The target is a DUF3489 domain-containing protein from Alphaproteobacteria, with this sequence: MATSPNTAPKSSASPGSKLGQIIRLLQRTKGATIDDLVDATGWQPHSVRGAISGQLKKRHGLDVTATNDETRGRVYRLPKKAKTGGAK

The starting design is a minibinder of 92 residues: SAEKVYNVLYALGDYYLNLPDQGPLAQYIMSINGYISEKMSEKEFEKILSLSDEEIKETFKKVAEENPEFSSEEALEARDILADQIVEMLNQ

This is the structural model for those sequences.
Amino acid sequence: MATSPNTAPKSSASPGSKLGQIIRLLQRTKGATIDDLVDATGWQPHSVRGAISGQLKKRHGLDVTATNDETRGRVYRLPKKAKTGGAK
Amino acid sequence: SAEKVYNVLYALGDYYLNLPDQGPLAQYIMSINGYISEKMSEKEFEKILSLSDEEIKETFKKVAEENPEFSSEEALEARDILADQIVEMLNQ
Repeated sequence: MATSPNTAPKSSASPGSKLGQIIRLLQRTKGATIDDLVDATGWQPHSVRGAISGQLKKRHGLDVTATNDETRGRVYRLPKKAKTGGAK
Repeated sequence: SAEKVYNVLYALGDYYLNLPDQGPLAQYIMSINGYISEKMSEKEFEKILSLSDEEIKETFKKVAEENPEFSSEEALEARDILADQIVEMLNQ
């Protein structure tokens, strides 16, 4: 008797960490807004901002940039090239 | 020095961000690390090193309290756990 076969395995749809989710969204050509990252992670906005400013930029030295888009507001991006690939 | 405080906090951030399913702990430490990267000076962090263990715990709990959405029982437990871990690592 199968009592829970209907439950979609959404808990296994993203085996990576929350940081991995953030990095993947930032690496998209269109980048990500804070709202995009909140929706993807389920985190509060200030925690997402802290991950960008503290962990990604300051701790790991990643080149996260921000631009203002008329429709989306402030959009964050991370080049897919490793930071060492830009050193010349 | 303030560098010791930064190293402890960012190491905790790396640890929890690499674990699956550590949402409240990861969010708590990200709030702290964002605050320190954007808002605190090195001079302010030097004062932390002169505080008692309990005063250090209270300091970092207050940083998270600026986040009213972080009020569930699980989130409050994560706050207490992280405060204890910060003090433990600072004392190493």

The site on the target combines a loop, G42, W43 and Q44, with a helical surface running from H46 to R59. It offers an aromatic ring at W43, small residues at G50, A51 and G54, polar groups at S47, S53 and Q55, and positive charge at K58 and R59. The binder faces it mainly with its first two helices and a later loop.

All the structures and binding effects here are computed, and experiments would be needed to confirm them. We compare each candidate with the reference, meaning the best design so far, and every substitution is in the binder.

We begin with S to G at position 31, in the second helix, and the candidate is predicted to bind worse. In the reference, this serine forms a hydrogen bond with the target's S47. Glycine has no hydroxyl and makes a helix more flexible, either of which could matter in this setting, but the variant cannot be placed reliably on the target. We keep serine.

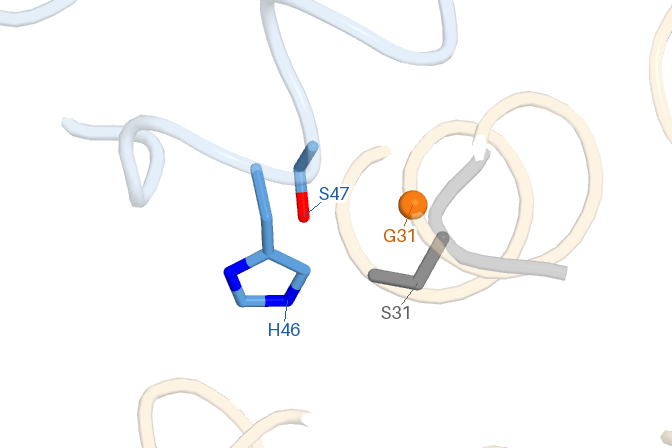
S to G at binder position 31, overlaid on the reference pose, with the old residue gray, the new one orange and the target's H46 and S47 blue. The close-ups each come from a single predicted structure, whose polar contacts are dashed; the text counts only contacts that most of the models share.

Next door, M to L at position 30 has a negative predicted effect. The methionine lies against the target's W43, S47, A51 and Q55. Leucine is also hydrophobic, so the likely issue is how its shorter, forked side chain fits there. That remains an inference, because the variant's binding position is uncertain.

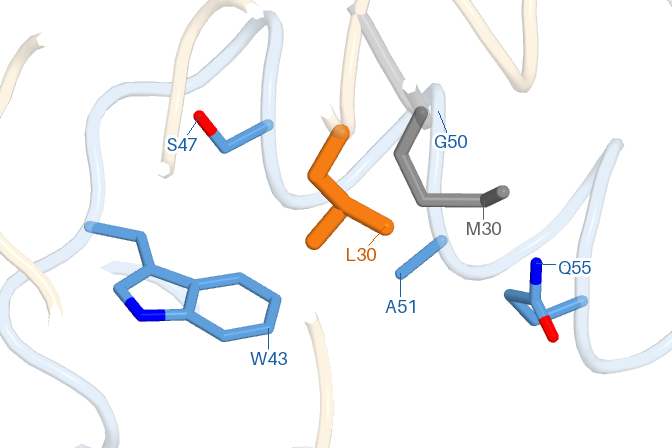
M to L at binder position 30, among the target's W43, S47, G50, A51 and Q55.

Out in the binder's loop, E to D at position 69 leaves predicted binding about the same. Both acids rest against the target's Q44, so shortening the side chain preserves the charge and the contact. The reference stays as it is.

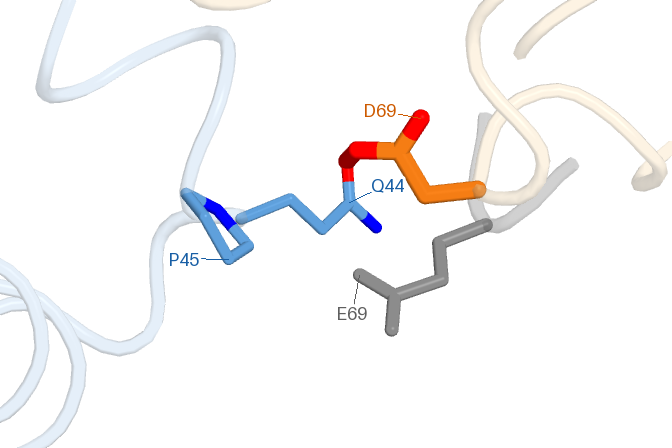
E to D at binder position 69, beside the target's Q44 and P45.

In the first helix, D to E at position 14 gives a candidate that is predicted to bind worse. The aspartate hydrogen-bonds to the target's Q55 and H60 and forms a salt bridge with its R59. Glutamate carries the same charge one carbon farther out. We have no dependable structure for this complex, but the result suggests that the placement of the charge matters.

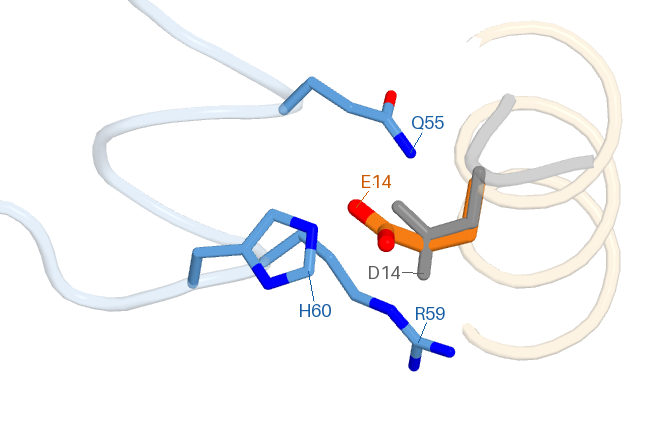
D to E at binder position 14, overlaid on the reference pose near the target's Q55, R59 and H60.

Now take two substitutions together, G to Q at position 34 and S to Y at position 37. The predicted effect is negative. In the reference's second helix, G34 just grazes the target's G50 and S53, while the binder's S37 hydrogen-bonds to that same S53. Larger side chains might crowd this close approach, but the new arrangement is unresolved, and we cannot blame either substitution alone.

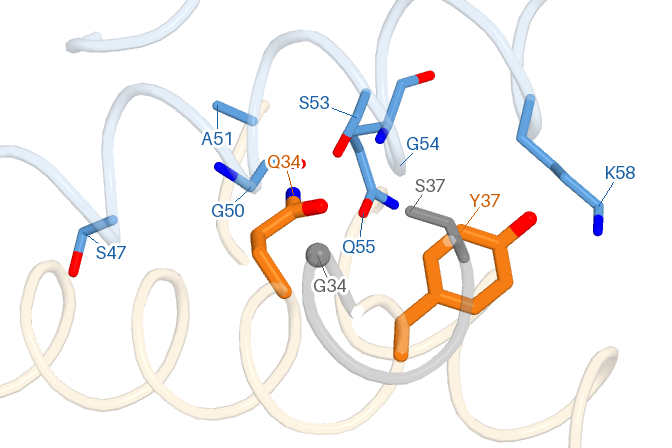
G to Q at binder position 34 and S to Y at 37, overlaid on the reference pose near the target's G50, S53, G54 and K58.

With L to V at position 17 and N to T at position 67, the design is predicted to bind better. In the first helix, leucine touches the target's L19, W43 and Q55, whereas the smaller valine retains only L19. In the loop, threonine stays against the target's H46 but lacks the hydrogen bond that asparagine makes to it. These contacts do not explain the gain, and neither substitution is tested alone. Both enter the reference.

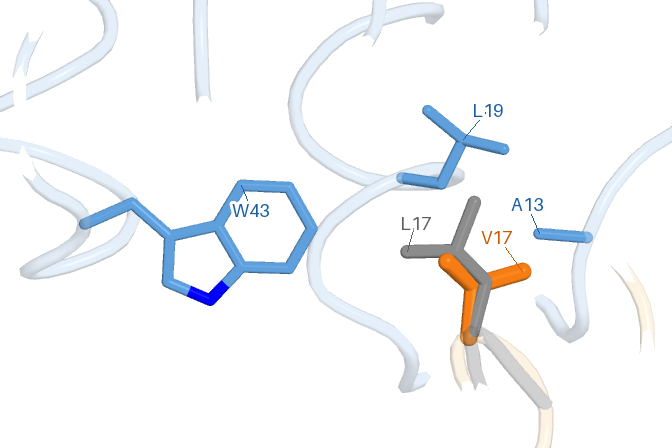
L to V at binder position 17, with the earlier binder overlaid on the new pose near the target's A13, L19 and W43.

On this background, E to M at position 69 makes essentially no predicted difference. Glutamate now only brushes the target's Q44 and H46, and methionine settles more fully against Q44. That closer contact brings no clear advantage, so glutamate stays.

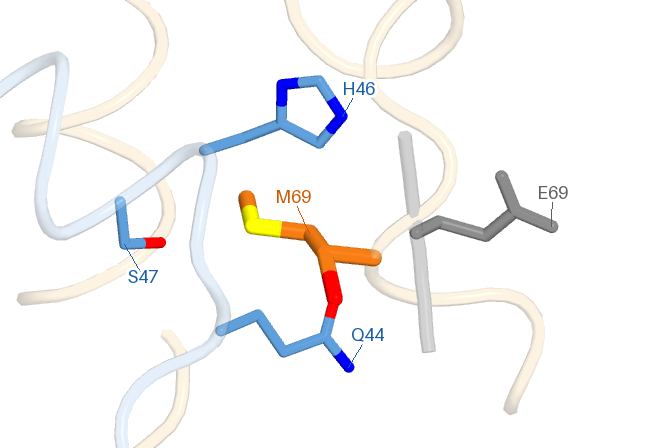
E to M at binder position 69, with the target's Q44, H46 and S47.

For L to E at position 25, in the second helix, the predicted effect is neutral. Neither side chain keeps up a contact with the target, which probably explains why a hydrophobic residue can give way to a charged one. We retain leucine.

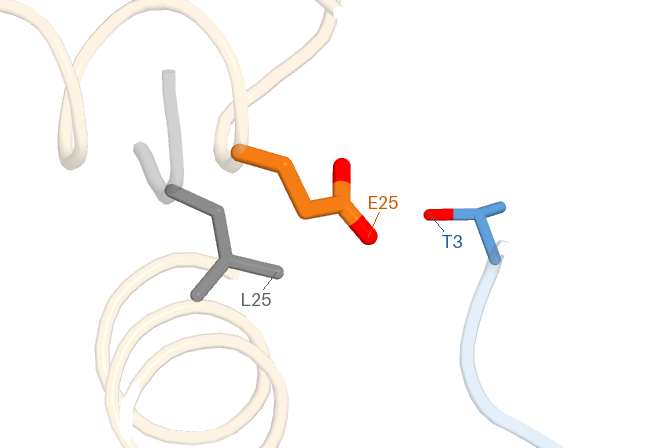
L to E at binder position 25, shown with the target's T3.

Combining D to N at position 14 with Q to T at position 27 produces a candidate predicted to bind far worse. Asparagine lacks the charge behind the salt bridge to the target's R59. Threonine is shorter than the glutamine it replaces, which lies along the target's W43 and S47 and hydrogen-bonds to the backbone of its Q44. Both helices may therefore lose an anchor, though no trustworthy pose emerges and the two effects cannot be separated.

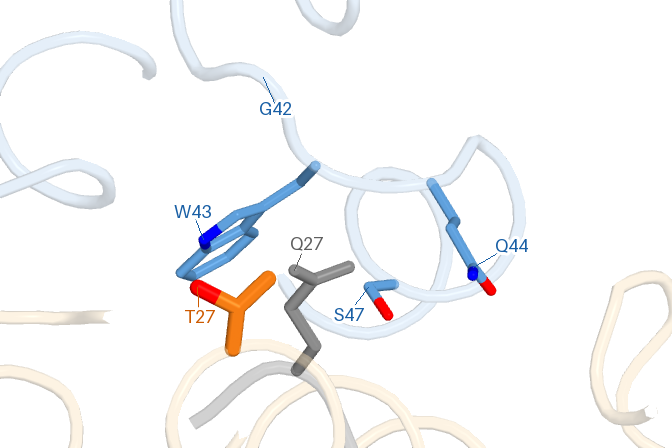
Q to T at binder position 27, overlaid on the reference pose beside the target's G42, W43, Q44 and S47.

Back in the loop, P to K at position 68 and E to L at position 69 leave the prediction roughly unchanged. Proline sits against the target's H46, while lysine only skims its Q44. Leucine makes fuller contact with that Q44 than glutamate does, and adds a hydrogen bond through its own backbone. The changes may offset each other, or each may matter little. Neither is carried forward.

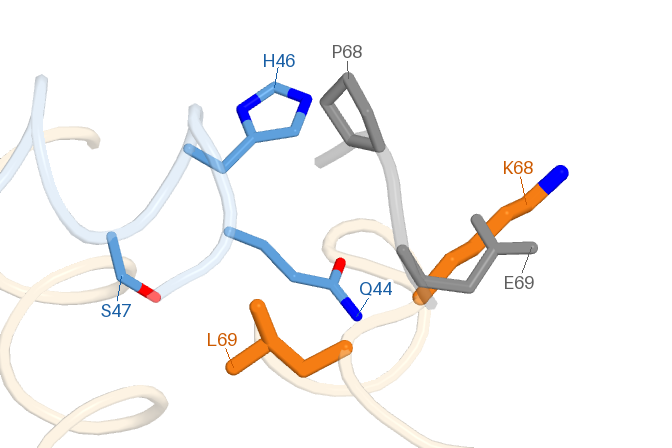
P to K at binder position 68 and E to L at 69, near the target's Q44, H46 and S47.

The candidate with M to F at position 30 is predicted to bind worse. A rigid aromatic ring replaces the flexible chain that fits among the target's W43, S47, A51 and Q55. The ring may be too broad for that space, although the modelled complex is too uncertain to show its contacts.

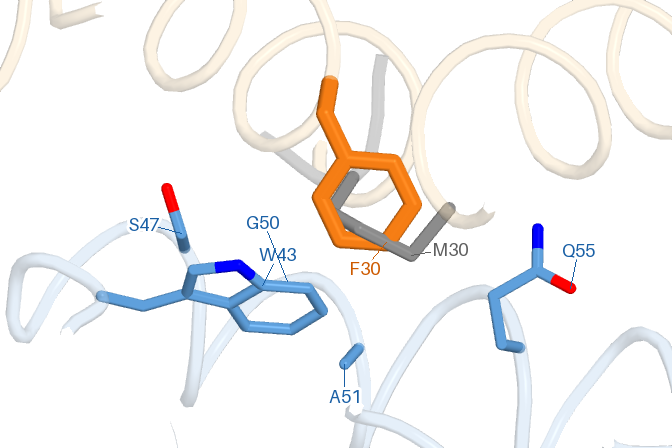
M to F at binder position 30, among the target's W43, S47, G50, A51 and Q55.

One helical turn along, N to T at position 33 has a negative predicted effect. The asparagine hydrogen-bonds to the target's Q55. Threonine is polar too, but its hydroxyl sits closer to the backbone and may fall short. Without a reliable pose, that explanation is tentative. Asparagine stays.

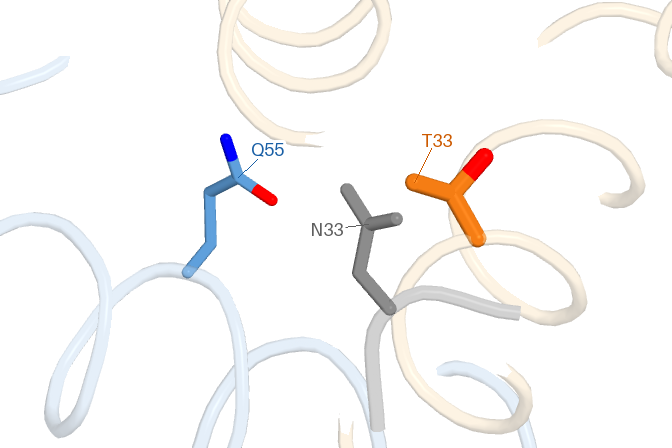
N to T at binder position 33, overlaid on the reference pose next to the target's Q55.

With M to I at position 30, the candidate is predicted to bind better. Isoleucine keeps methionine's contacts with the target's W43 and A51, gives up those with S47 and Q55, and the binder shifts. Its Q22 now lies against the target's W43 and hydrogen-bonds to it, and its S31 bonds to the backbone of the target's H46. Meanwhile, binder Y10 loses contact with target G54 and a backbone hydrogen bond to target Q55, and binder D14 loses its bond to target H60.

Since leucine and phenylalanine both fare worse than methionine in their own comparisons, hydrophobicity alone is an unlikely explanation. Isoleucine branches right next to the backbone, and that shape may suit the shifted fit. This becomes the reference.

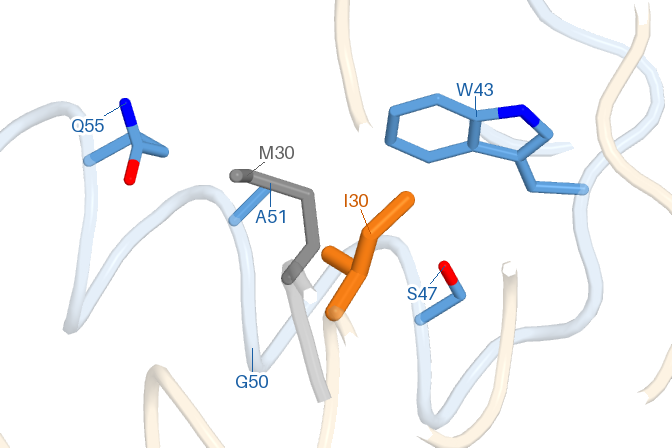
M to I at binder position 30, among the target's W43, S47, G50, A51 and Q55.

For D to K at position 14, the predicted effect is strongly negative. The salt bridge to the target's R59 and the hydrogen bond to its Q55 disappear, leaving only a glancing contact with Q55. Elsewhere, binder Y10 trades target K58 for Q55, binder Y6 picks up that K58, and binder I30 reaches target S47. These adjustments apparently cannot make up for a positive charge facing an already positive patch. We keep aspartate.

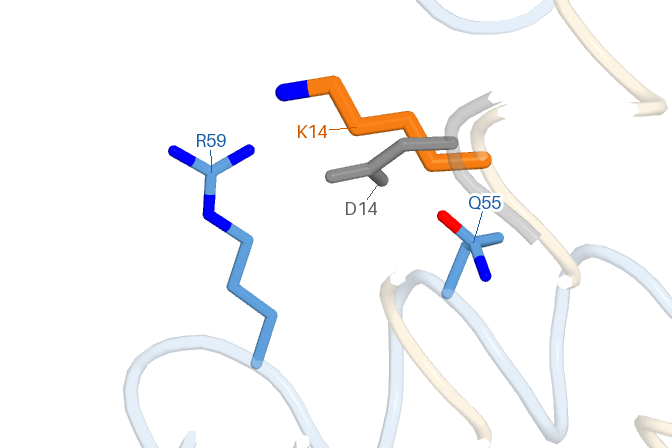
D to K at binder position 14, with the target's Q55 and R59.

S to L at position 37 has a positive predicted effect. In the current reference, serine scarcely reaches the target's G54 and K58, whereas leucine rests against both. A glycine in a helix leaves an open surface, and lysine has a long hydrocarbon stem, so a nonpolar side chain plausibly suits this spot. The earlier tyrosine came with a second substitution on a different background, so it offers no direct comparison. Leucine joins the reference.

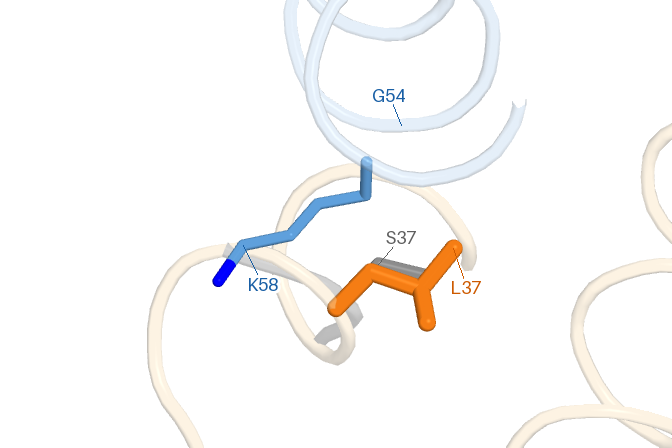
S to L at binder position 37, beside the target's G54 and K58.

On this reference, S to G at position 31 gives a candidate predicted to bind better. Serine's hydrogen bonds to the target's H46 and S47 are lost, and glycine makes only faint contact with those residues and G50. However, the binder's Q27 and G34 gain backbone hydrogen bonds to the target's S47 and S53, respectively, and its I30 gains contact with target S47. Removing the side chain may let the helix settle more snugly. The same substitution is unfavorable in the starting design, so its effect evidently depends on the surrounding interface. This time we keep it.

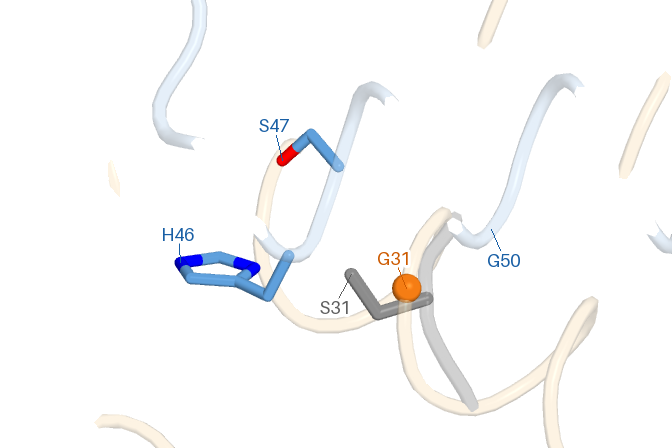
S to G at binder position 31, with the target's H46, S47 and G50.

That candidate is the best of the series, and this is its sequence: SAEKVYNVLYALGDYYVNLPDQGPLAQYIIGINGYILEKMSEKEFEKILSLSDEEIKETFKKVAEETPEFSSEEALEARDILADQIVEMLNQ

It carries L to V at position 17, M to I at 30, S to G at 31, S to L at 37 and N to T at 67. It is predicted to bind far better than the starting design, and its interface is modelled with confidence.

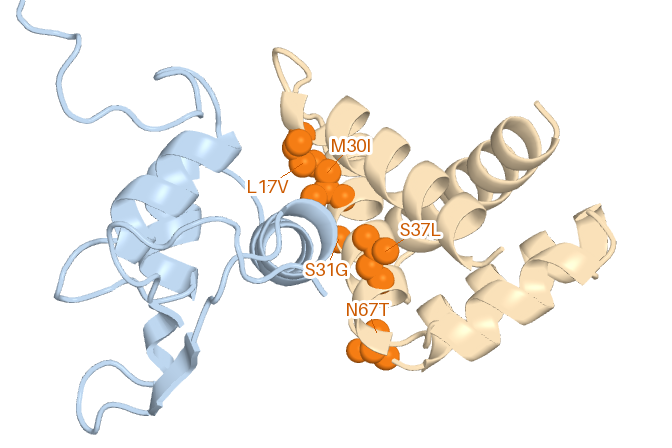
The whole final complex, with the target pale blue, the binder pale orange and the side chains that differ from the start as orange spheres.

So what does this target want from a binder? On the first helix, the predictions favor aspartate at position 14, a short acid facing the target's Q55 and R59, with the binder's Y10 lying against the target's K58 and R59. Around the target's W43, the favored design places nonpolar V17 and I30 together with Q22 and Q27, whose amides supply hydrogen bonds. Valine's support comes only in combination with threonine at 67. Along the second helix, the predictions favor asparagine over threonine at 33, leucine at 37 against the target's G54, and glycine at 31, though only with the other retained substitutions in place.

Binder positions 25, 68 and 69 tolerate the substitutions tried, with no clear predicted gain. The predictions argue against lengthening the acid or reversing its charge at 14, against leucine or phenylalanine at 30, against pairing asparagine at 14 with threonine at 27, and against adding bulk at 34 and 37 together.